Substitutions in an antibody Fv against a DUF3006 domain protein

The target is a DUF3006 domain-containing protein from Oscillospiraceae.

Target sequence: MPEHNGKAGFVMTMILDRFEGDYAVLEISDETGSVLYKNLPADWLPEDAAEGDVLVKAEGRYAIDSYETEKRRAAAAEKLRAVQGEA

Starting Fv, with each chain numbered sequentially: VH: EVQLQQSGAELARPGASVKLSCKASGYTFTKHYMQWVKQRPGQGLEWIGAITPRSGNARYIQNFKGKATLTADKSSSTAYMQLSSLASEDSAVYYCARISYDDYTDGLAYWGQGTSVTVSS VL: DIVMTQSPASLSMAIGEKVTIRCITSTDLIENINWYQQKPGEPPKLLISEVKIRAPGVPSRFSSSGYGTDFVFTIENMLSEDVADYYCLQTVQPPFTFGGGTKLEIK

Modelled complex:
């Protein structure tokens, strides 16, 4: 993933994995393959956030990265169609 | 300016209960979880649990289930912790704490001044 | 529960020396560890969050580094005002857990 606005260091990917009561569980991963599951208050996410959404932390808020979310979902749908078409 | 004002020192006998308060100001009380932390004299810090003021739901470390009860009063912007069946090991300073307004971090940036609880036989 | 193993338990340093405190975690935290200072009779004070983010007003002589399970907190050029207890903390997964603490004194 490209770096955000001149920030240096590792690029982190955040995916909303699931909700657990008042908490959301984020899957945070890096380019080296490390994965961490982080709990944070569900109220900190946009109300329309859904499992599988790619999230970013921008301007002090968690937000849905609509571009990366659609890109990720499109890639998964394409792979599913390829498997179904070959079978 | 975020402020957490805790209630005064408590002196209690074994077996009694005490209810500690943490009055919040300078932010929207229902938009942030309130954390509680214990520190015994000369010892380290131990997280007790947290309450979600909007829902009233609380989450506790296993050791404090049945010992601590967290509540919140939205109308007074005050969080409470009741400690029951007090014993000598409950003698400590108890802090309320809140996560930073800096949304790039989730560290505990705002702390109350602490409430000392002393359990004497 | 995520175990935070902090070392040393106590440290005596001369003014101007470099202070190094280590925190080893039982779970890969990537960069999700926070550092606190506590002086006698005071609540803890957040110094550094998520390894690299210094809290407002914290001098640049305070820094930390680390990734994964091995984290280091550093004070360059110790001052007398840095005498305190220091703690690492994770707020990734409940229960939130602190390191055992490091008492820093002047030699």
């Amino acid at each position: 993933m490209p770096e955000h606005n001149g920030k240096a260091g590792f690029v982190m990917t955040m995916i909303l994995d699931r909700f657990e009561g008042d908490y959301a569980v984020l899957e945070i991963s890096d380019e080296t393959g490390s994965v961490l599951y982080k709990n944070l208050p569900a109220d900190w996410l946009p109300e329309d956030a859904a499992e599988g959404d790619v999230l970013v932390k921008a301007e002090g808020r968690y937000a849905i990265d609509s571009y990366e979310t659609e890109k990720r979902r499109a890639a998964a749908a394409e792979k599913l169609r390829a498997v179904q078409g070959e079978a | 300016e975020v402020q957490l004002q805790q209630s005064g020192a408590e002196l209690a006998r074994p077996g009694a209960s005490v209810k500690l308060s943490c009055k919040a100001s300078g932010y929207t009380f229902t938009k942030h979880y309130m954390q509680w932390v214990k520190q015994r004299p000369g010892q380290g810090l131990e997280w007790i649990g947290a309450i979600t003021p909007r829902s009233g739901n609380a989450r506790y470390i296993q050791n404090f289930k049945g010992k601590a009860t967290l509540t919140a009063d939205k109308s007074s912007s005050t969080a409470y912790m009741q400690l029951s069946s007090l014993a000598s090991e409950d003698s400590a300073v108890y802090y309320c704490a809140r996560i930073s307004y800096d949304d790039y971090t989730d560290g505990l940036a705002y702390w109350g001044q602490g409430t000392s609880v002393t359990v004497s036989s | 529960d995520i175990v935070m193993t902090q070392s040393p338990a106590s440290l005596s340093m001369a003014i101007g020396e470099k202070v190094t405190i280590r925190c080893i975690t039982s779970t890969d935290l990537i960069e999700n560890i926070n550092w606190y200072q506590q002086k006698p009779g005071e609540p803890p004070k957040l110094l550094i969050s998520e390894v690299k983010i210094r809290a407002p007003g914290v001098p640049s002589r305070f820094s930390s580094s680390g990734y994964g399970t091995d984290f280091v907190f550093t004070i360059e050029n110790m001052l007398s005002e840095d005498v305190a207890d220091y703690y690492c903390l994770q707020t990734v997964q409940p229960p939130f857990t602190f390191g055992g603490g490091t008492k820093l004194e002047i030699k």

All structures and binding outcomes here are computational estimates, and none has been measured.

The first candidate is L:I30Y (L: and H: mark the antibody's light and heavy chains, and residues without a prefix are the target's). L:I30, in CDR-L1, rests against M12, I28, S34 and L36. The variant's predicted affinity comes out about even with that of the starting design, which we keep. Tyrosine extends the contact to S29 and D30 and hydrogen bonds to the backbone of S34, while L:N32 loses its packing on L36. This largely hydrophobic patch seems to have room for a ring, though the added contacts bring no net gain.

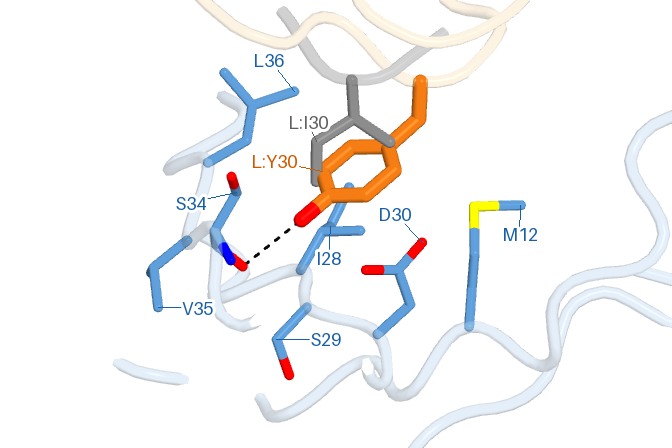
L:I30Y beside M12, I28, S29, D30, S34, V35 and L36, with the old side chain gray, the new one orange and the target's residues blue. Dashes in these pictures mark polar contacts in a single prediction; the description keeps to bonds found in a majority of the models.

Next is L:V92Y, in CDR-L3. The valine lies against L36 and K38, and its backbone hydrogen bonds to that of N39. The substitution is predicted to be very detrimental to binding, and we discard it. The variant cannot be placed reliably on the target, so its contacts are unknown. A backbone pairing holds two chains close together, and tyrosine is probably too bulky for the space left.

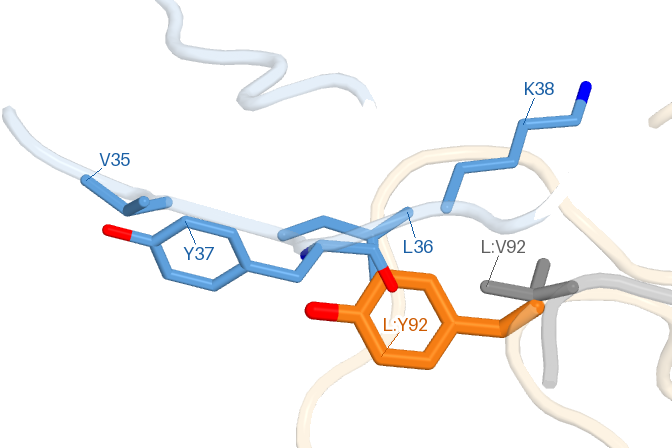
L:V92Y overlaid on the earlier design's pose, near V35, L36, Y37 and K38.

L:L29Y replaces a CDR-L1 leucine that only grazes L36. The computed verdict on binding is strongly unfavorable, and the leucine stays. No dependable pose emerges. So faint a contact hardly explains the loss, but this position often points inward to anchor CDR-L1, and a larger side chain could distort the loop.

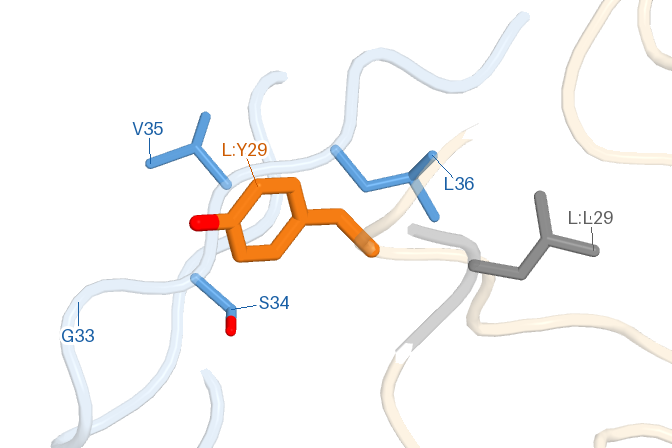
L:L29Y overlaid on the earlier design's pose, near G33, S34, V35 and L36.

In CDR-H2, H:R59H changes an arginine that leans on Y23. For predicted binding, this is inconsequential, and it is not carried forward. The antibody shifts on the target, and the histidine meets P41 instead. Gone are the packing of H:Y33 on P41, the hydrogen bond from H:T52 to D22 and the salt bridge from H:R54 to D43. This side of the interface appears to allow more than one arrangement.

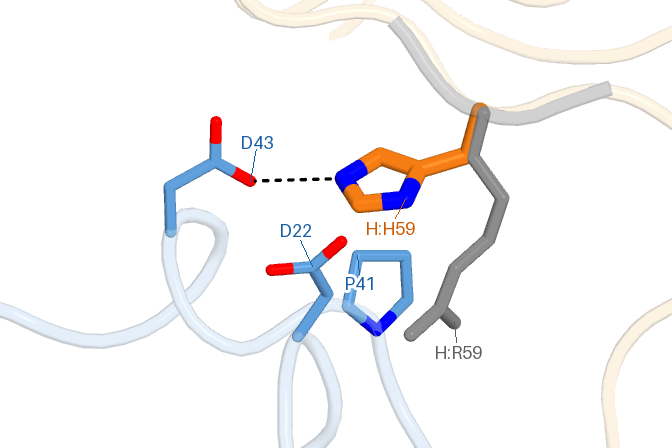
H:R59H near D22, P41 and D43, with the previous binder overlaid on the new pose.

H:Y101T alters a CDR-H3 tyrosine that has no lasting contact with the target. Its predicted effect is favorable for binding, and this candidate becomes the best design so far. The threonine makes no lasting contact either, but H:Y104 now packs on W44 and L:N32 on K38. The benefit is presumably indirect, with a smaller, β-branched residue letting the loop settle differently.

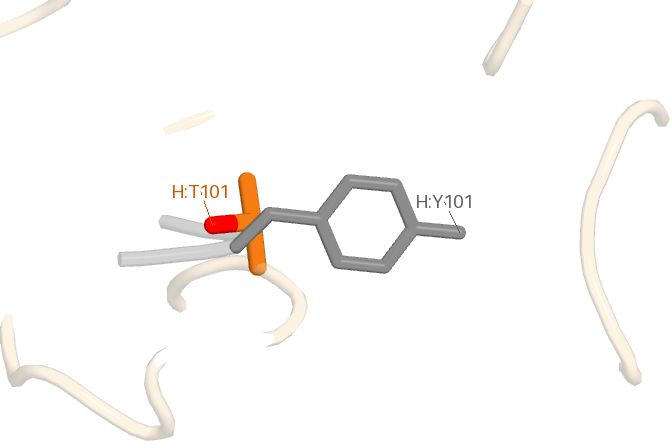
H:Y101T, with no target residue near enough to be shown.

In the same loop, H:D103G removes the side chain of a residue whose backbone hydrogen bonds to K57. The variant's expected affinity decreases, so we keep the aspartate. The pose moves, and the glycine only brushes E59 and G60. H:D106 gains a salt bridge to K57, but H:Y104 loses both its packing on W44 and its backbone bond to K57, and L:N32 no longer packs on K38. Glycine can still make backbone bonds, so the likely trouble is a loop too flexible to hold them in place.

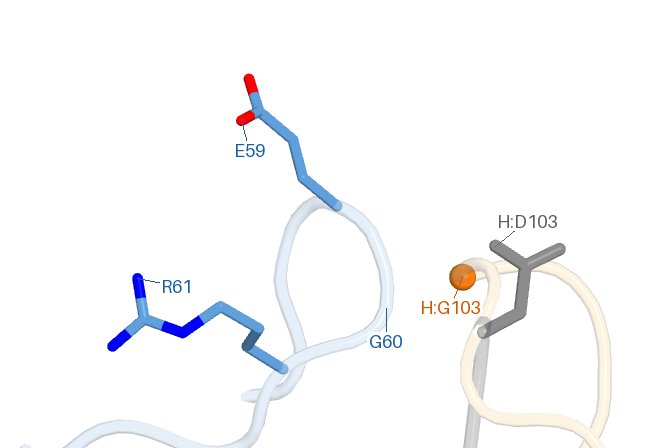
H:D103G near E59, G60 and R61.

L:L29G returns to the leucine at the edge of L36, this time deleting its side chain. Set against the best design so far, its modelled affinity comes out far behind, and it is dropped. Again there is no trustworthy pose. Since both enlarging and removing the side chain are costly, leucine probably fills a space of just its size and supports the shape of CDR-L1.

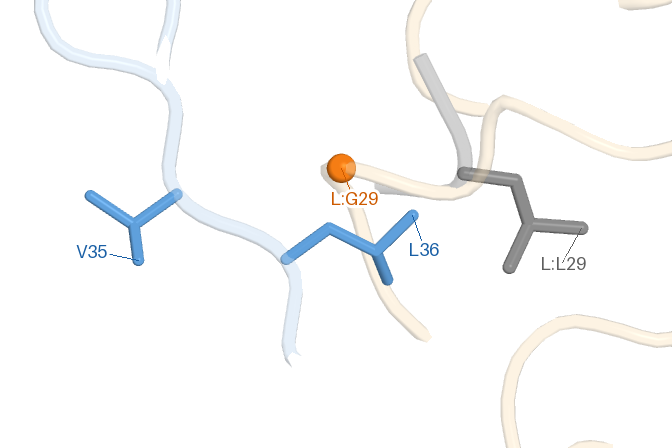
L:L29G overlaid on the earlier design's pose, near V35 and L36.

L:I30F revisits the isoleucine that sits on M12, I28, S34 and L36. Relative to the best design so far, it is predicted to be beneficial for binding, and it joins H:Y101T. Phenylalanine keeps those partners and adds S29, D30 and V35, while L:E31 comes to rest on M12. These gains apparently outweigh the loss of L:N32's packing on L36 and of the salt bridge between L:E50 and K38. The ring likely buries more nonpolar surface, without the cost of taking tyrosine's hydroxyl out of water. That comparison is tentative, because tyrosine was tried without H:Y101T.

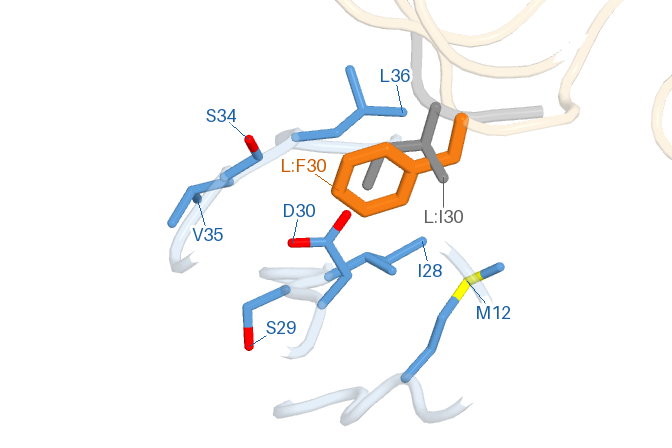
L:I30F beside M12, I28, S29, D30, S34, V35 and L36.

H:Y33P, in CDR-H1, replaces a tyrosine that packs against D22, Y23 and P41 and hydrogen bonds to the backbone of D22. The predicted verdict is favorable, and this becomes the best design so far. Proline retains Y23 and P41 but gives up D22. H:K31 now hydrogen bonds to the backbone of D43 and, through its own backbone, to W44, and H:H32 also bonds to W44. Meanwhile H:T52 loses its hydrogen bond to D22, and H:Y104 its hold on W44 and K57. A compact, rigid residue may let CDR-H1 approach the helix carrying D43 and W44.

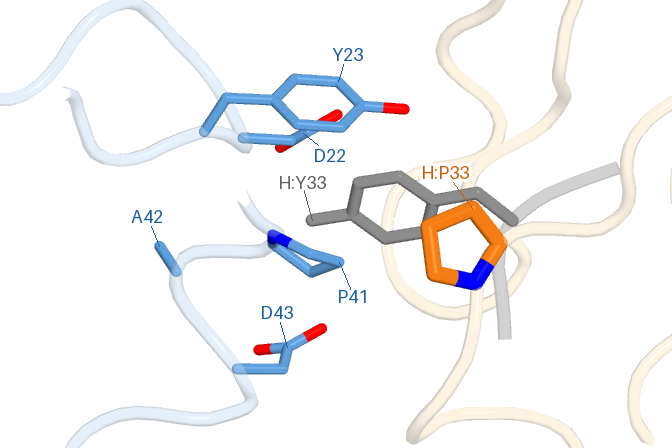
H:Y33P near D22, Y23, P41, A42 and D43.

L:N32D puts a negative charge on a CDR-L1 residue that now only skims L36 and K38. For binding, the computed change is negligible, and we retain the asparagine. The aspartate does form a salt bridge with K38. However, H:D106 already pairs with that lysine, and another acid may gain only about what it pays in shedding water.

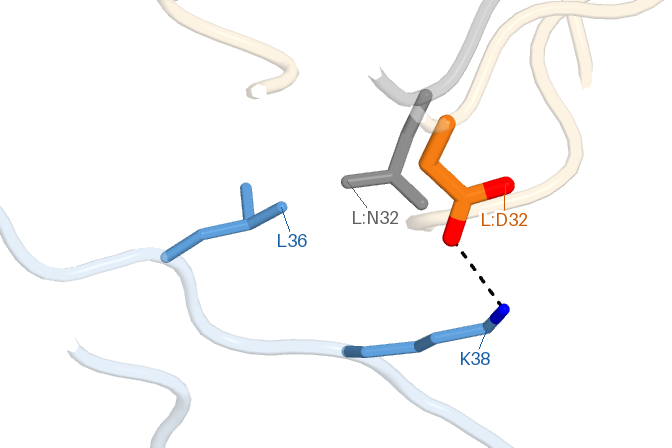
L:N32D near L36 and K38.

Next door, L:E31G removes a glutamate that lies along G6 and K7 and hydrogen bonds to the backbone of K7. The predicted effect on binding is neutral, and the best design so far is unchanged. Glycine keeps no persistent contact with the target. G6 and K7 belong to a loop near the N terminus, which may be too mobile for these contacts to be worth much.

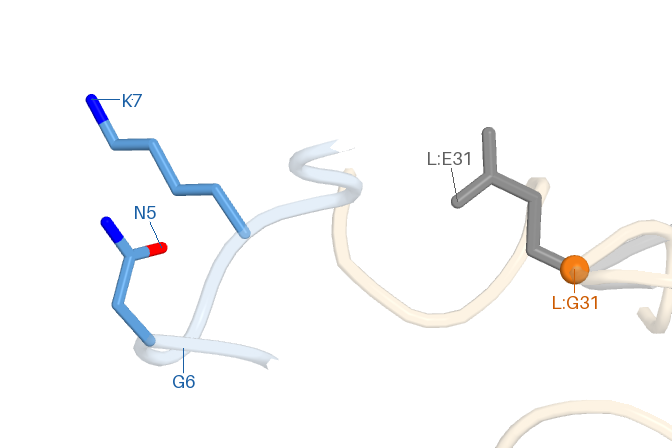
L:E31G near N5, G6 and K7.

H:T105G trims a CDR-H3 threonine that is just within reach of K57. The variant's modelled affinity is maintained, and we do not adopt it. The glycine remains at the fringe of K57, and H:D106 picks up a hydrogen bond to Y62. Glycine is tolerated here, unlike at H:D103, which suggests that the threonine does little to shape the loop.

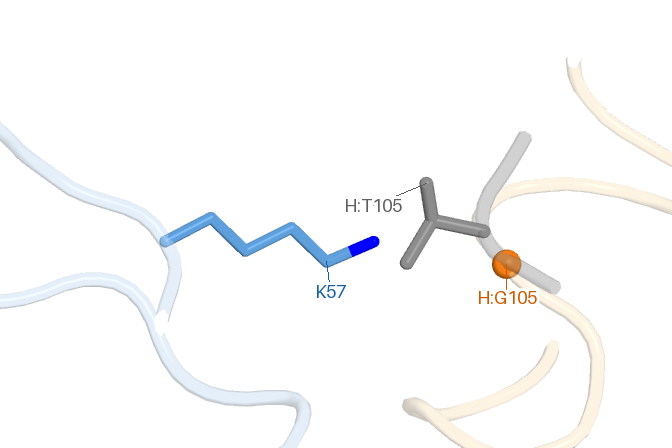
H:T105G near K57.

L:E31L offers a hydrophobic replacement for the glutamate that contacts G6 and K7. Its predicted affinity comes out level with the best design so far, so the glutamate stays. Leucine leaves those partners and packs on F10. With acidic, hydrophobic and absent side chains all faring alike, this position seems to contribute little.

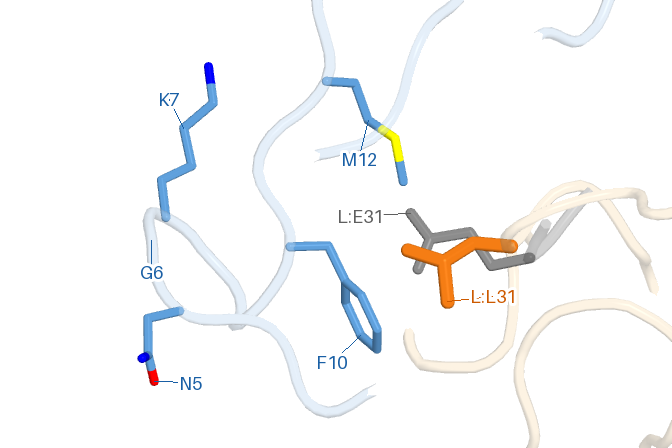
L:E31L near N5, G6, K7, F10 and M12.

L:I33L swaps one isomer for another at a CDR-L1 position with no regular target contact. It is expected to be neutral for binding and is set aside. Leucine also stays clear of the target. In the heavy chain, H:T52 bonds to D22, the H:D103 backbone bonds to K57 and H:S100 packs on W44, while H:H32 loses its hydrogen bond to W44 and H:T101 its packing there. Nothing obvious links these distant changes to so mild a substitution.

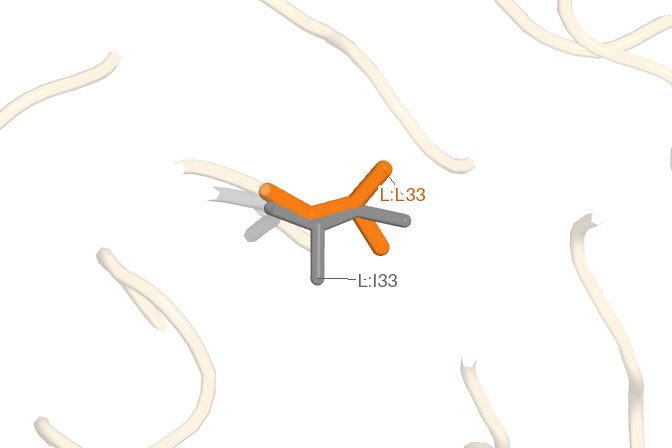
L:I33L, with no target residue near enough to be shown.

L:D28F exchanges a CDR-L1 aspartate, by now only lightly touching S34 and L36, for an aromatic residue. The computed verdict is neutral, and the aspartate is kept. The ring packs on S34, a small polar partner that probably offers little surface to bury. The heavy chain contacts change just as with L:I33L, hinting that they are interchangeable arrangements and not specific effects of either substitution.

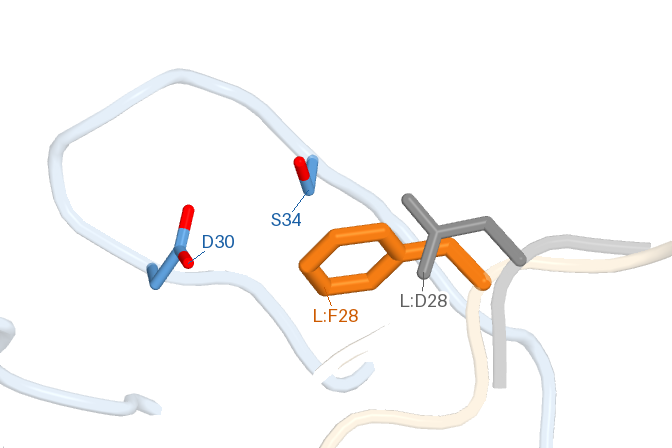
L:D28F near D30 and S34.

H:T30Y enlarges a CDR-H1 threonine that makes only glancing contact with D43. For predicted binding, it makes no real difference, and it is not taken up. The tyrosine gets no better purchase on D43, and H:K31 loses its hydrogen bond to that residue's backbone. The extra bulk probably faces solvent.

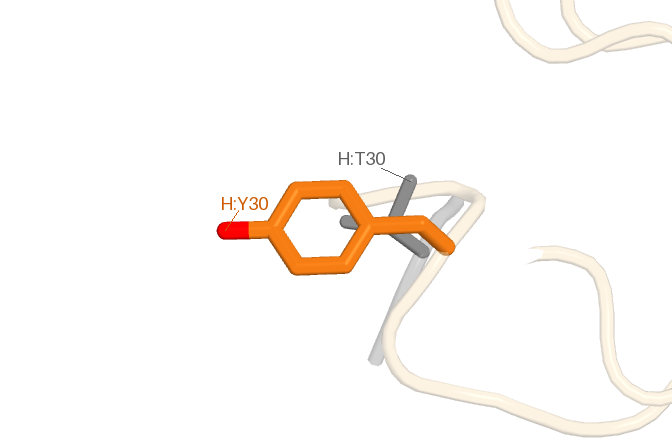
H:T30Y, with no target residue near enough to be shown.

The best design overall carries H:Y101T, L:I30F and H:Y33P. It is predicted to bind far better than the starting Fv, and its interface is modelled with confidence.

Final Fv: VH: EVQLQQSGAELARPGASVKLSCKASGYTFTKHPMQWVKQRPGQGLEWIGAITPRSGNARYIQNFKGKATLTADKSSSTAYMQLSSLASEDSAVYYCARISTDDYTDGLAYWGQGTSVTVSS VL: DIVMTQSPASLSMAIGEKVTIRCITSTDLFENINWYQQKPGEPPKLLISEVKIRAPGVPSRFSSSGYGTDFVFTIENMLSEDVADYYCLQTVQPPFTFGGGTKLEIK

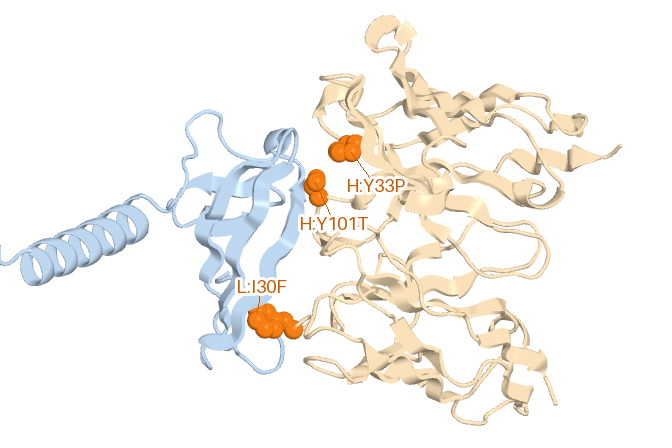
The final complex, with the target pale blue, the binder pale orange and the side chains that differ from the start as orange spheres.

On the light chain, the predictions favor a nonpolar aromatic ring, L:F30, over the patch around M12, I28, V35 and L36. They favor the compact L:V92 where CDR-L3 pairs with the backbone of N39, and leucine at L:L29, apparently to support CDR-L1. L:Q93 and L:P94 add contacts with Y37 and N39, and the framework residue L:Y67 covers K7, F10 and M12, although these positions were not varied.

On the heavy chain, the predictions favor smaller residues in place of tyrosine: H:P33 against Y23 and P41, and H:T101, which ends up on W44 alongside H:H32 and H:I99. Polar partners, also untested, complete the modelled interface, with H:K31 bonding to D43 and W44, H:S55 and H:N57 to D22, H:R54 pairing with D43 and H:D106 with K38.

The changes to avoid, by these predictions, are tyrosine at L:V92, a much larger or smaller residue at L:L29, and glycine at H:D103. Little is expected from another acid beside K38, or from added bulk at rim positions such as L:D28 and H:T30.